Interviewer: What surface does the binder cover? The target is a tail assembly chaperone, or possibly one domain of it: MTNILTFDDLMAEVEETYKAIPFQGPTGEVFNLRALVLLPRHERKAILDAVKIVNDGESDADSQEDAIDAVLLAVADNANGFSAVLDALPLAAKAKLIKAWSEATQAPEA

The starting binder is a nanobody: QVQLVESGGGLVQAGGSLRLSCAASGINFDLLIAAWYRQDPGKQRALVARITGLDRTNYDDSVKGRFTISRDNAKNTVHLQMNSLKPEDTAVYYCNAYFPAALLSYWGQGTQVTVSS

Structure prediction before any mutation:
């Protein structure tokens, strides 16, 4: 037994620390909404831009909804299937979902 | 541009009450975690009260039962009702808004609360 830190051990540890949040859609399919810190850098940057629009006090409701959809689609593990789920949700439900996702997948504090 | 502006601080006698307000512009509180922190001279800011986007609240043990945090999304404000104030509550109080998944955090300039015996 060695004390070497392997790539697989490191990834298993971070994935256990930053667990995705499961959401069951209307057909019973489960979509995993991933923590932002586990996404590729360029996807993470685009999502951060959308998050700013989500929280922008000067965005209209349509722009806010588009930004919420963009964030949720980017973090879902099956974006094509999840797009249909989002089409069936009203804005109020999407707002609740992104709050739950954000609070459950919060980044670590120092 | 984002601004959080605190108001409602001041000087009050022990046993009295104050209501702190935090008005936001440039962001909406309804999707964020909002909090009140206090800072004593030479110390780090310490959490006093927090309200999440799903309206769950948490309080420091020293203020439970005396302080109440609340959110008014229609006015884009967060409040801290401070009852049964003690000299130990004397500090600068800061409003904070936070989007946890993205580590986006905003701070107000602070408001002084002074409780005399």
């Amino acid at each position: 037994m060695t004390n070497i830190l392997t790539f697989d051990d490191l990834m298993a540890e971070v994935e256990e620390t930053y667990k995705a949040i499961p959401f069951q859609g209307p057909t019973g399919e489960v979509f995993n909404l991933r923590a932002l810190v586990l996404l590729p850098r360029h996807e993470r940057k685009a999502i951060l831009d959308a998050v700013k629009i989500v929280n922008d006090g000067e965005s209209d409701a349509d722009s806010q909804e588009d930004a919420i959809d963009a964030v949720l689609l980017a973090v879902a593990d099956n974006a094509n299937g999840f797009s249909a789920v989002l089409d069936a949700l009203p804005l109020a439900a999407k707002a609740k979902l992104i709050k739950a996702w954000s609070e459950a997948t919060q980044a670590p504090e120092a | 541009q984002v601004q959080l502006v605190e108001s409602g601080g001041g000087l009050v006698q022990a046993g009295g009450s104050l209501r702190l307000s935090c008005a936001a512009s440039g962001i909406n509180f309804d999707l964020l975690i909002a909090a009140w922190y206090r800072q004593d001279p030479g110390k780090q800011r310490a959490l006093v009260a927090r309200i999440t986007g799903l309206d769950r609240t948490n309080y420091d043990d020293s203020v439970k039962g005396r302080f109440t945090i609340s959110r008014d999304n229609a006015k884009n404000t967060v409040h801290l009702q401070m009852n049964s104030l003690k000299p130990e509550d004397t500090a600068v109080y800061y409003c904070n808004a936070y989007f946890p998944a993205a580590l986006l955090s905003y701070w107000g300039q602070g408001t002084q609360v002074t409780v005399s015996s």

Designer: It covers mainly two helical stretches, one bearing Val51, Val54 and Asn55, the other running from Lys96 to Gln106. Numbering is sequential along each chain, not an antibody scheme. All structures and binding effects here are computed predictions, not measurements. Each mutant is compared with the reference, the best design so far.

Interviewer: What does L32F/L54K/F99L/P100D do across the three CDR loops?

Designer: Predicted affinity falls sharply, and no reliable pose emerges. The binder's Leu54 and Pro100 originally rest against the target's Lys96/Lys99 region and Glu103, respectively. Like charges may now repel, but the mutations can't be separated.

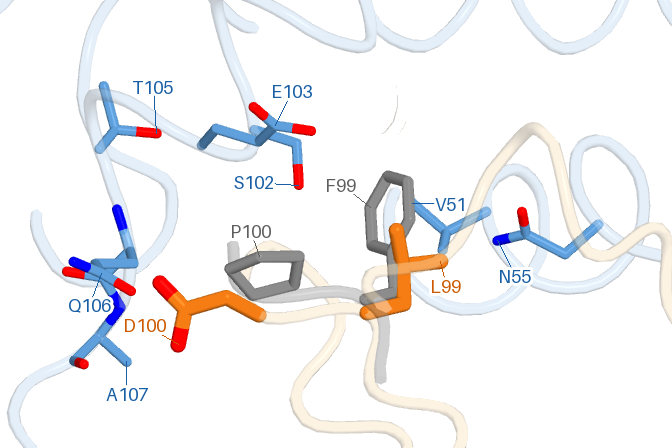
F99L/P100D laid onto the earlier pose near target Val51, Asn55 and Glu103, with old side chains gray, new ones orange and target residues blue. Each close-up shows one of several predicted models, with close polar atoms joined by dashes; the text follows the consensus of the predictions, so the two can differ.

Interviewer: And L31F, in CDR1?

Designer: Computed binding goes up. Leucine touches the target's Val54 and Lys99; phenylalanine keeps both and reaches Ile68, Ala95 and Ile98. The ring probably fills this hydrophobic patch more fully. This becomes the reference.

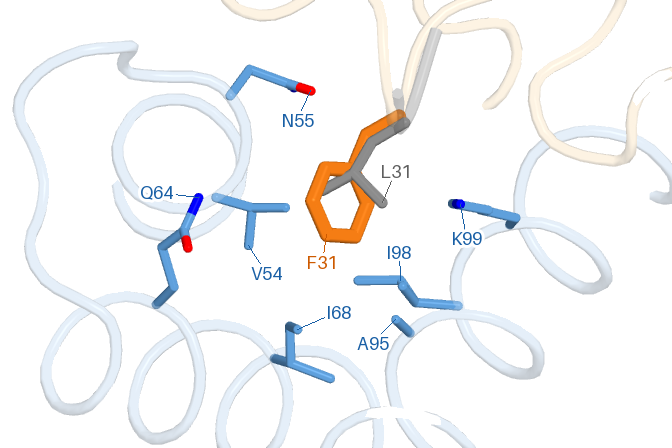
L31F with target Val54, Ile68, Ala95, Ile98 and Lys99.

Interviewer: What about F31L/I33L/F99I/L103A?

Designer: It brings a large predicted loss, with no dependable pose. Both rings facing the target's Val51/Val54 region go, and the side chains touching its Glu103 and Ala107 change too. Lost hydrophobic bulk is a plausible cause.

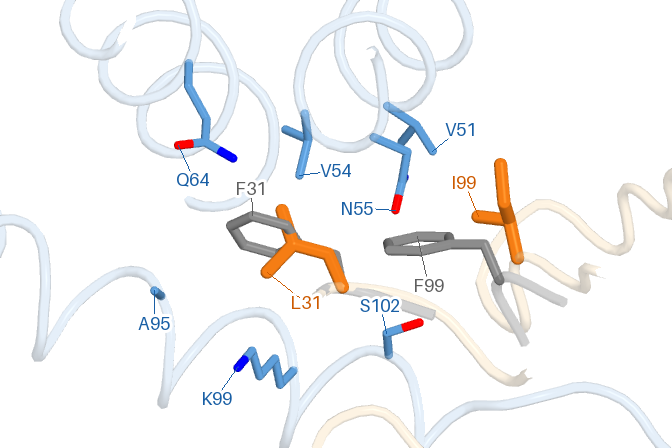
F31L/F99I near target Val51, Val54, Asn55 and Lys99.

Interviewer: How does L104V fare in CDR3?

Designer: Predicted affinity is essentially unchanged. Leucine only grazes the target's Val51, and valine makes no lasting contact, so little seems at stake.

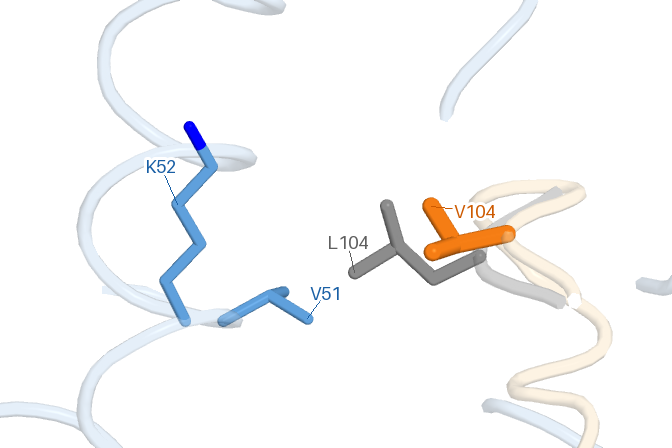
L104V beside target Val51 and Lys52.

Interviewer: And I27S, in CDR1?

Designer: Computed binding drops steeply, and the pose becomes uncertain. Isoleucine merely brushes the target's Asn55 and Gly57, so the contacts don't explain it. It may support the loop's shape.

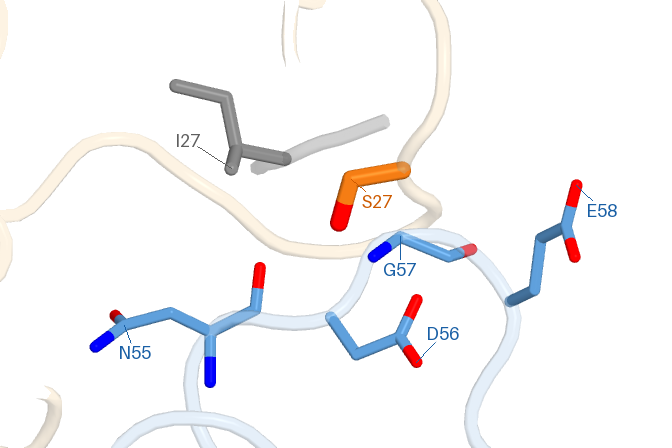
I27S laid onto the earlier pose near target Asn55, Asp56 and Gly57.

Interviewer: What happens with G53D, in CDR2?

Designer: It is computed to be strongly unfavorable, leaving no trustworthy pose. The glycine backbone hydrogen-bonds to the target's Glu103, and aspartate would put another negative charge beside that carboxylate, probably repelling it.

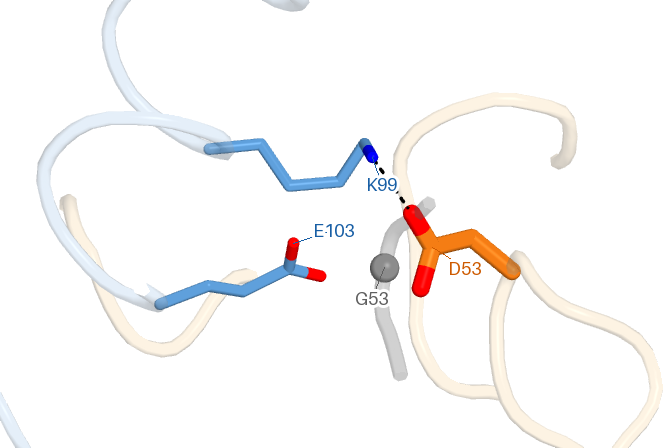
G53D with target Lys99 and Glu103.

Interviewer: Back in CDR1, what about F31Y?

Designer: Predicted affinity holds steady. Tyrosine packs against the same target residues as phenylalanine, and its hydroxyl adds no evident benefit. Phe31 stays.

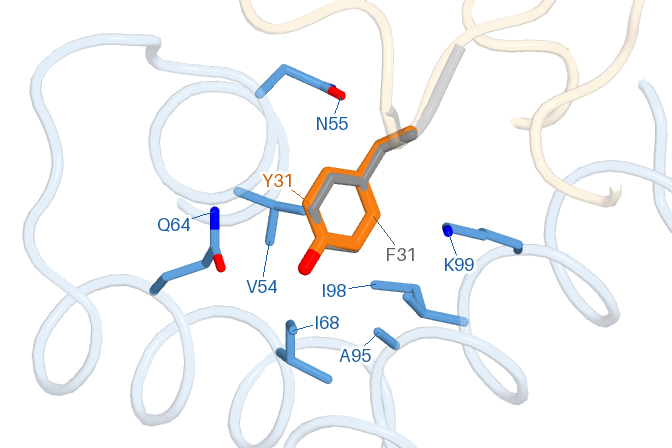
F31Y with target Val54, Ile68, Ala95, Ile98 and Lys99.

Interviewer: And F31V/L32N?

Designer: Computed binding stays about level. Valine gives up the hydrophobic patch and touches the target's Asn55, while the binder's Asn32 hydrogen-bonds to Asn55, which leucine only skimmed. That bond may offset the lost packing, so a ring at 31 isn't indispensable. Neither mutation is kept.

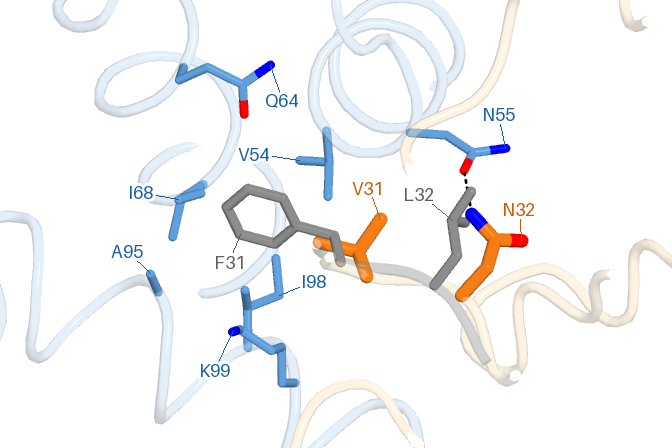
F31V/L32N with target Val54, Asn55 and Ile98.

Interviewer: What comes of G26Q/A101I, in CDR1 and CDR3?

Designer: Predicted affinity rises. Like alanine, Ile101 touches the target's Trp101 and Ser102, but it also reaches Val51 and Ile98, and its backbone bonding shifts from Ser102 to Gln106. Position 26 remains marginal, so added hydrophobic packing is the likelier cause, though it isn't isolated. Both mutations enter the reference.

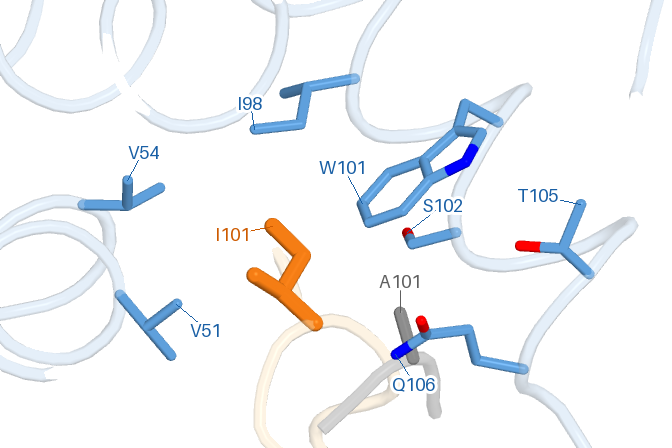
A101I with target Val51, Ile98, Trp101, Ser102 and Gln106.

Interviewer: And T52S, in CDR2?

Designer: It is computed to be neutral. Either hydroxyl hydrogen-bonds to the target's Glu103, so threonine's methyl appears to matter little. Thr52 remains.

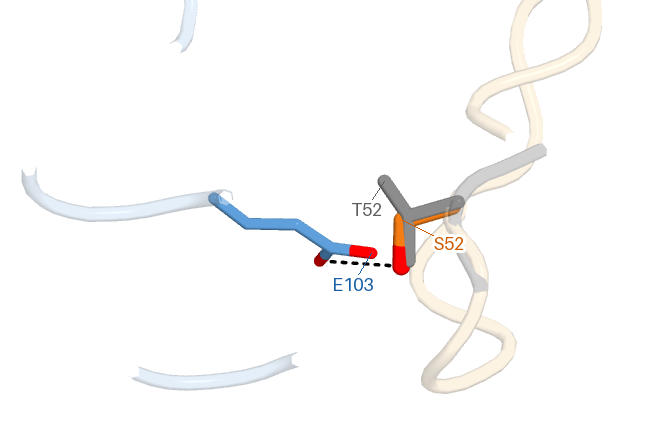
T52S beside target Glu103.

Interviewer: What about G53S/N58E, in the same loop?

Designer: There is no clear predicted change. Ser53 keeps the backbone bond to the target's Glu103, adds a side-chain bond to it and touches Lys99. Some packing elsewhere is lost, perhaps cancelling that, and position 58 makes no stable contact either way. The reference stands.

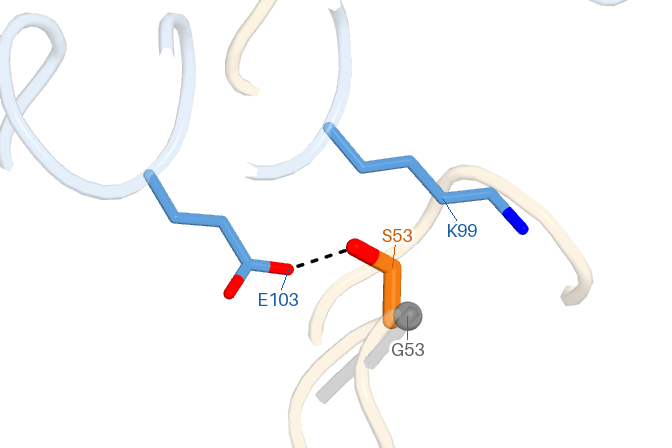
G53S with target Lys99 and Glu103.

Interviewer: How does Q26G/L32H/G53S/P100A do?

Designer: Predicted affinity increases greatly, making this the reference. His32 packs and hydrogen-bonds with the target's Asn55, where leucine hardly reached. Ser53 again engages Glu103 and Lys99. Ala100 keeps proline's contact with Ser102 and backbone bond to Gln106, and now touches Glu103. Position 26 stays peripheral. Better polar pairing may help, but no single mutation can take the credit.

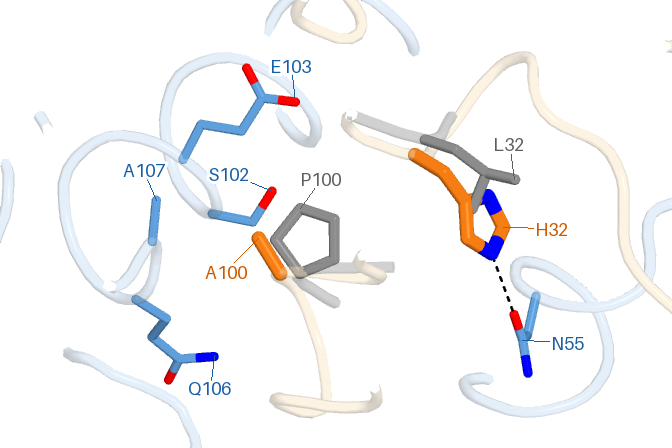
P100A/L32H with target Asn55, Ser102, Glu103 and Gln106.

Interviewer: And S53T/F99L?

Designer: Computed binding goes down sharply. Threonine preserves serine's bonds to the target's Glu103, but Leu99 keeps only Val51, losing Val54 and Asn55. The binder's Phe31 also loses the target's Ala95 and Ile98. I suspect the missing ring at 99, though threonine may contribute.

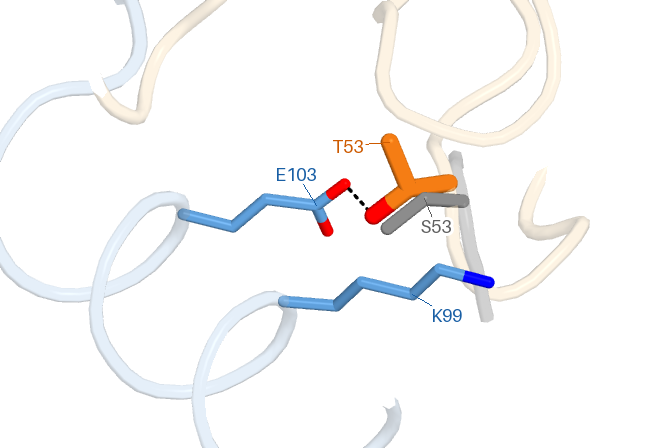
S53T with target Lys99 and Glu103.

Interviewer: What about F31L/S53G/L103R/L104V?

Designer: The predicted loss is large. Leu31 retreats to the target's Val54 and Lys99, Gly53 has no hydroxyl for Glu103, and Val104 makes no lasting contact. Arg103 bonds to the backbone of the target's Thr105 and Gln106 but gives up leucine's packing with Val37. The new bonds apparently can't make up for the rest.

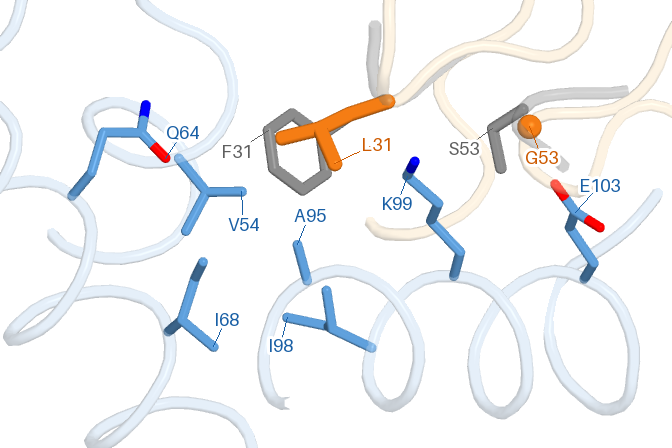
F31L/S53G with target Val54, Ile98, Lys99 and Glu103.

Interviewer: And D30N/F31L, both in CDR1?

Designer: Predicted affinity decreases markedly. Asp30 forms a salt bridge with the target's Lys99, whereas neutral asparagine offers only a hydrogen bond. Leu31 also abandons the target's Ile68, Ala95 and Ile98. Charge pairing and packing probably both suffer.

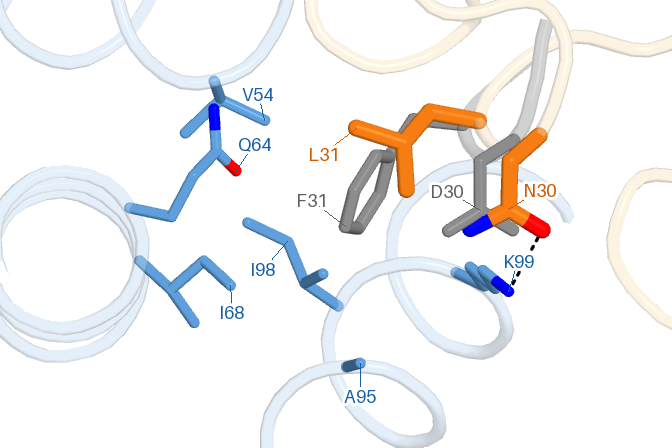
F31L/D30N with target Val54, Ile68, Ala95, Ile98 and Lys99.

Interviewer: What does R50P/S53G/L54V/F99N do?

Designer: This mutant is computed to be highly unfavorable. The binder's Val54 scarcely reaches the target's Lys96, Lys99 and Ala100, where leucine packed. Asn99 bonds to Asn55 but leaves the target's Val51 and Val54, and the hydroxyl at 53 is gone. Arg50 only grazed the target's tail, though proline could distort the binder's strand. Any of these may contribute.

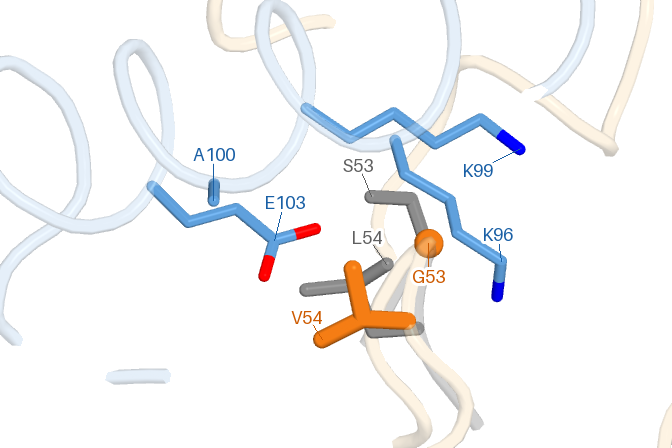
L54V/S53G with target Lys96, Lys99, Ala100 and Glu103.

Interviewer: And I33Y, in CDR1?

Designer: Computed binding goes down. Tyrosine still touches the target's Glu103 and adds Pro108, and the binder's Arg56 gains a salt bridge to Glu103. But Ser53 loses its bonds to that glutamate, and Ala100 its packing. The bulky ring seems to disrupt a better arrangement.

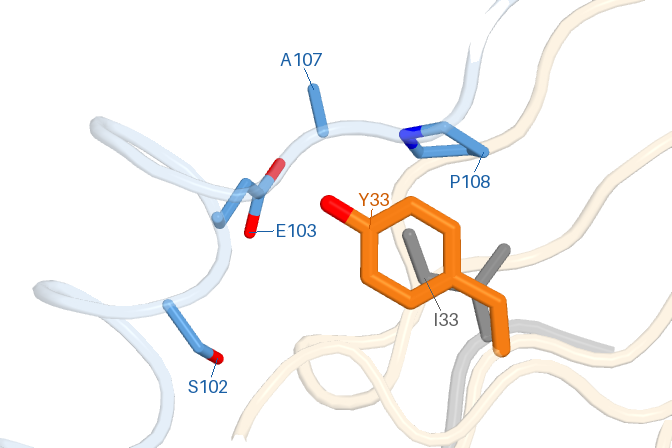
I33Y with target Glu103, Ala107 and Pro108.

Interviewer: What about N28S, in the same loop?

Designer: Predicted affinity is about the same. The bond to the target's Asn55 joins backbone to backbone, and serine makes it too. Asn28 stays.

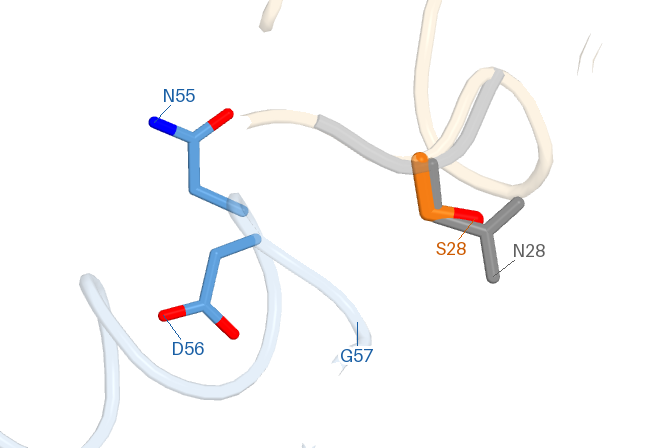
N28S with target Asn55, Asp56 and Gly57.

Interviewer: Which design is best overall?

Designer: The one carrying L31F/L32H/G53S/P100A/A101I, with a confidently modelled interface and a large predicted gain over the start: QVQLVESGGGLVQAGGSLRLSCAASGINFDFHIAAWYRQDPGKQRALVARITSLDRTNYDDSVKGRFTISRDNAKNTVHLQMNSLKPEDTAVYYCNAYFAIALLSYWGQGTQVTVSS

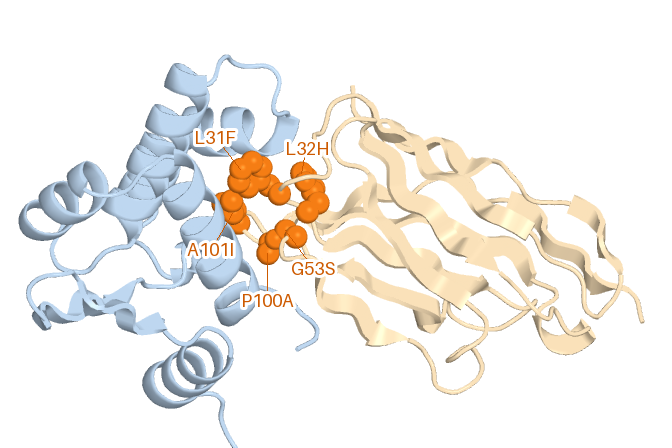
The final complex, target pale blue and binder pale orange, with side chains that differ from the start as orange spheres.

Interviewer: So what does this target want from a binder?

Designer: The predictions favor hydrophobic bulk against the target's Val51, Val54, Ile68 and Ile98, supplied by phenylalanine or tyrosine at binder position 31, Phe99 and Ile101. The binder's Leu54 covers the target's Lys96, Lys99 and Ala100. Around that, they favor matched polar partners: Asp30 for the target's Lys99, His32 for Asn55, and a small, uncharged residue such as Ser53 for Glu103, with Ala100 alongside. Much of this rests on combined mutations, so individual contributions are uncertain.

Binder positions 28, 52 and 104 tolerate the conservative swaps tried. The predictions argue against aspartate at 53, tyrosine at 33 and serine in place of Ile27, and every mutant that replaces Phe99, always alongside other changes, shows a large predicted loss.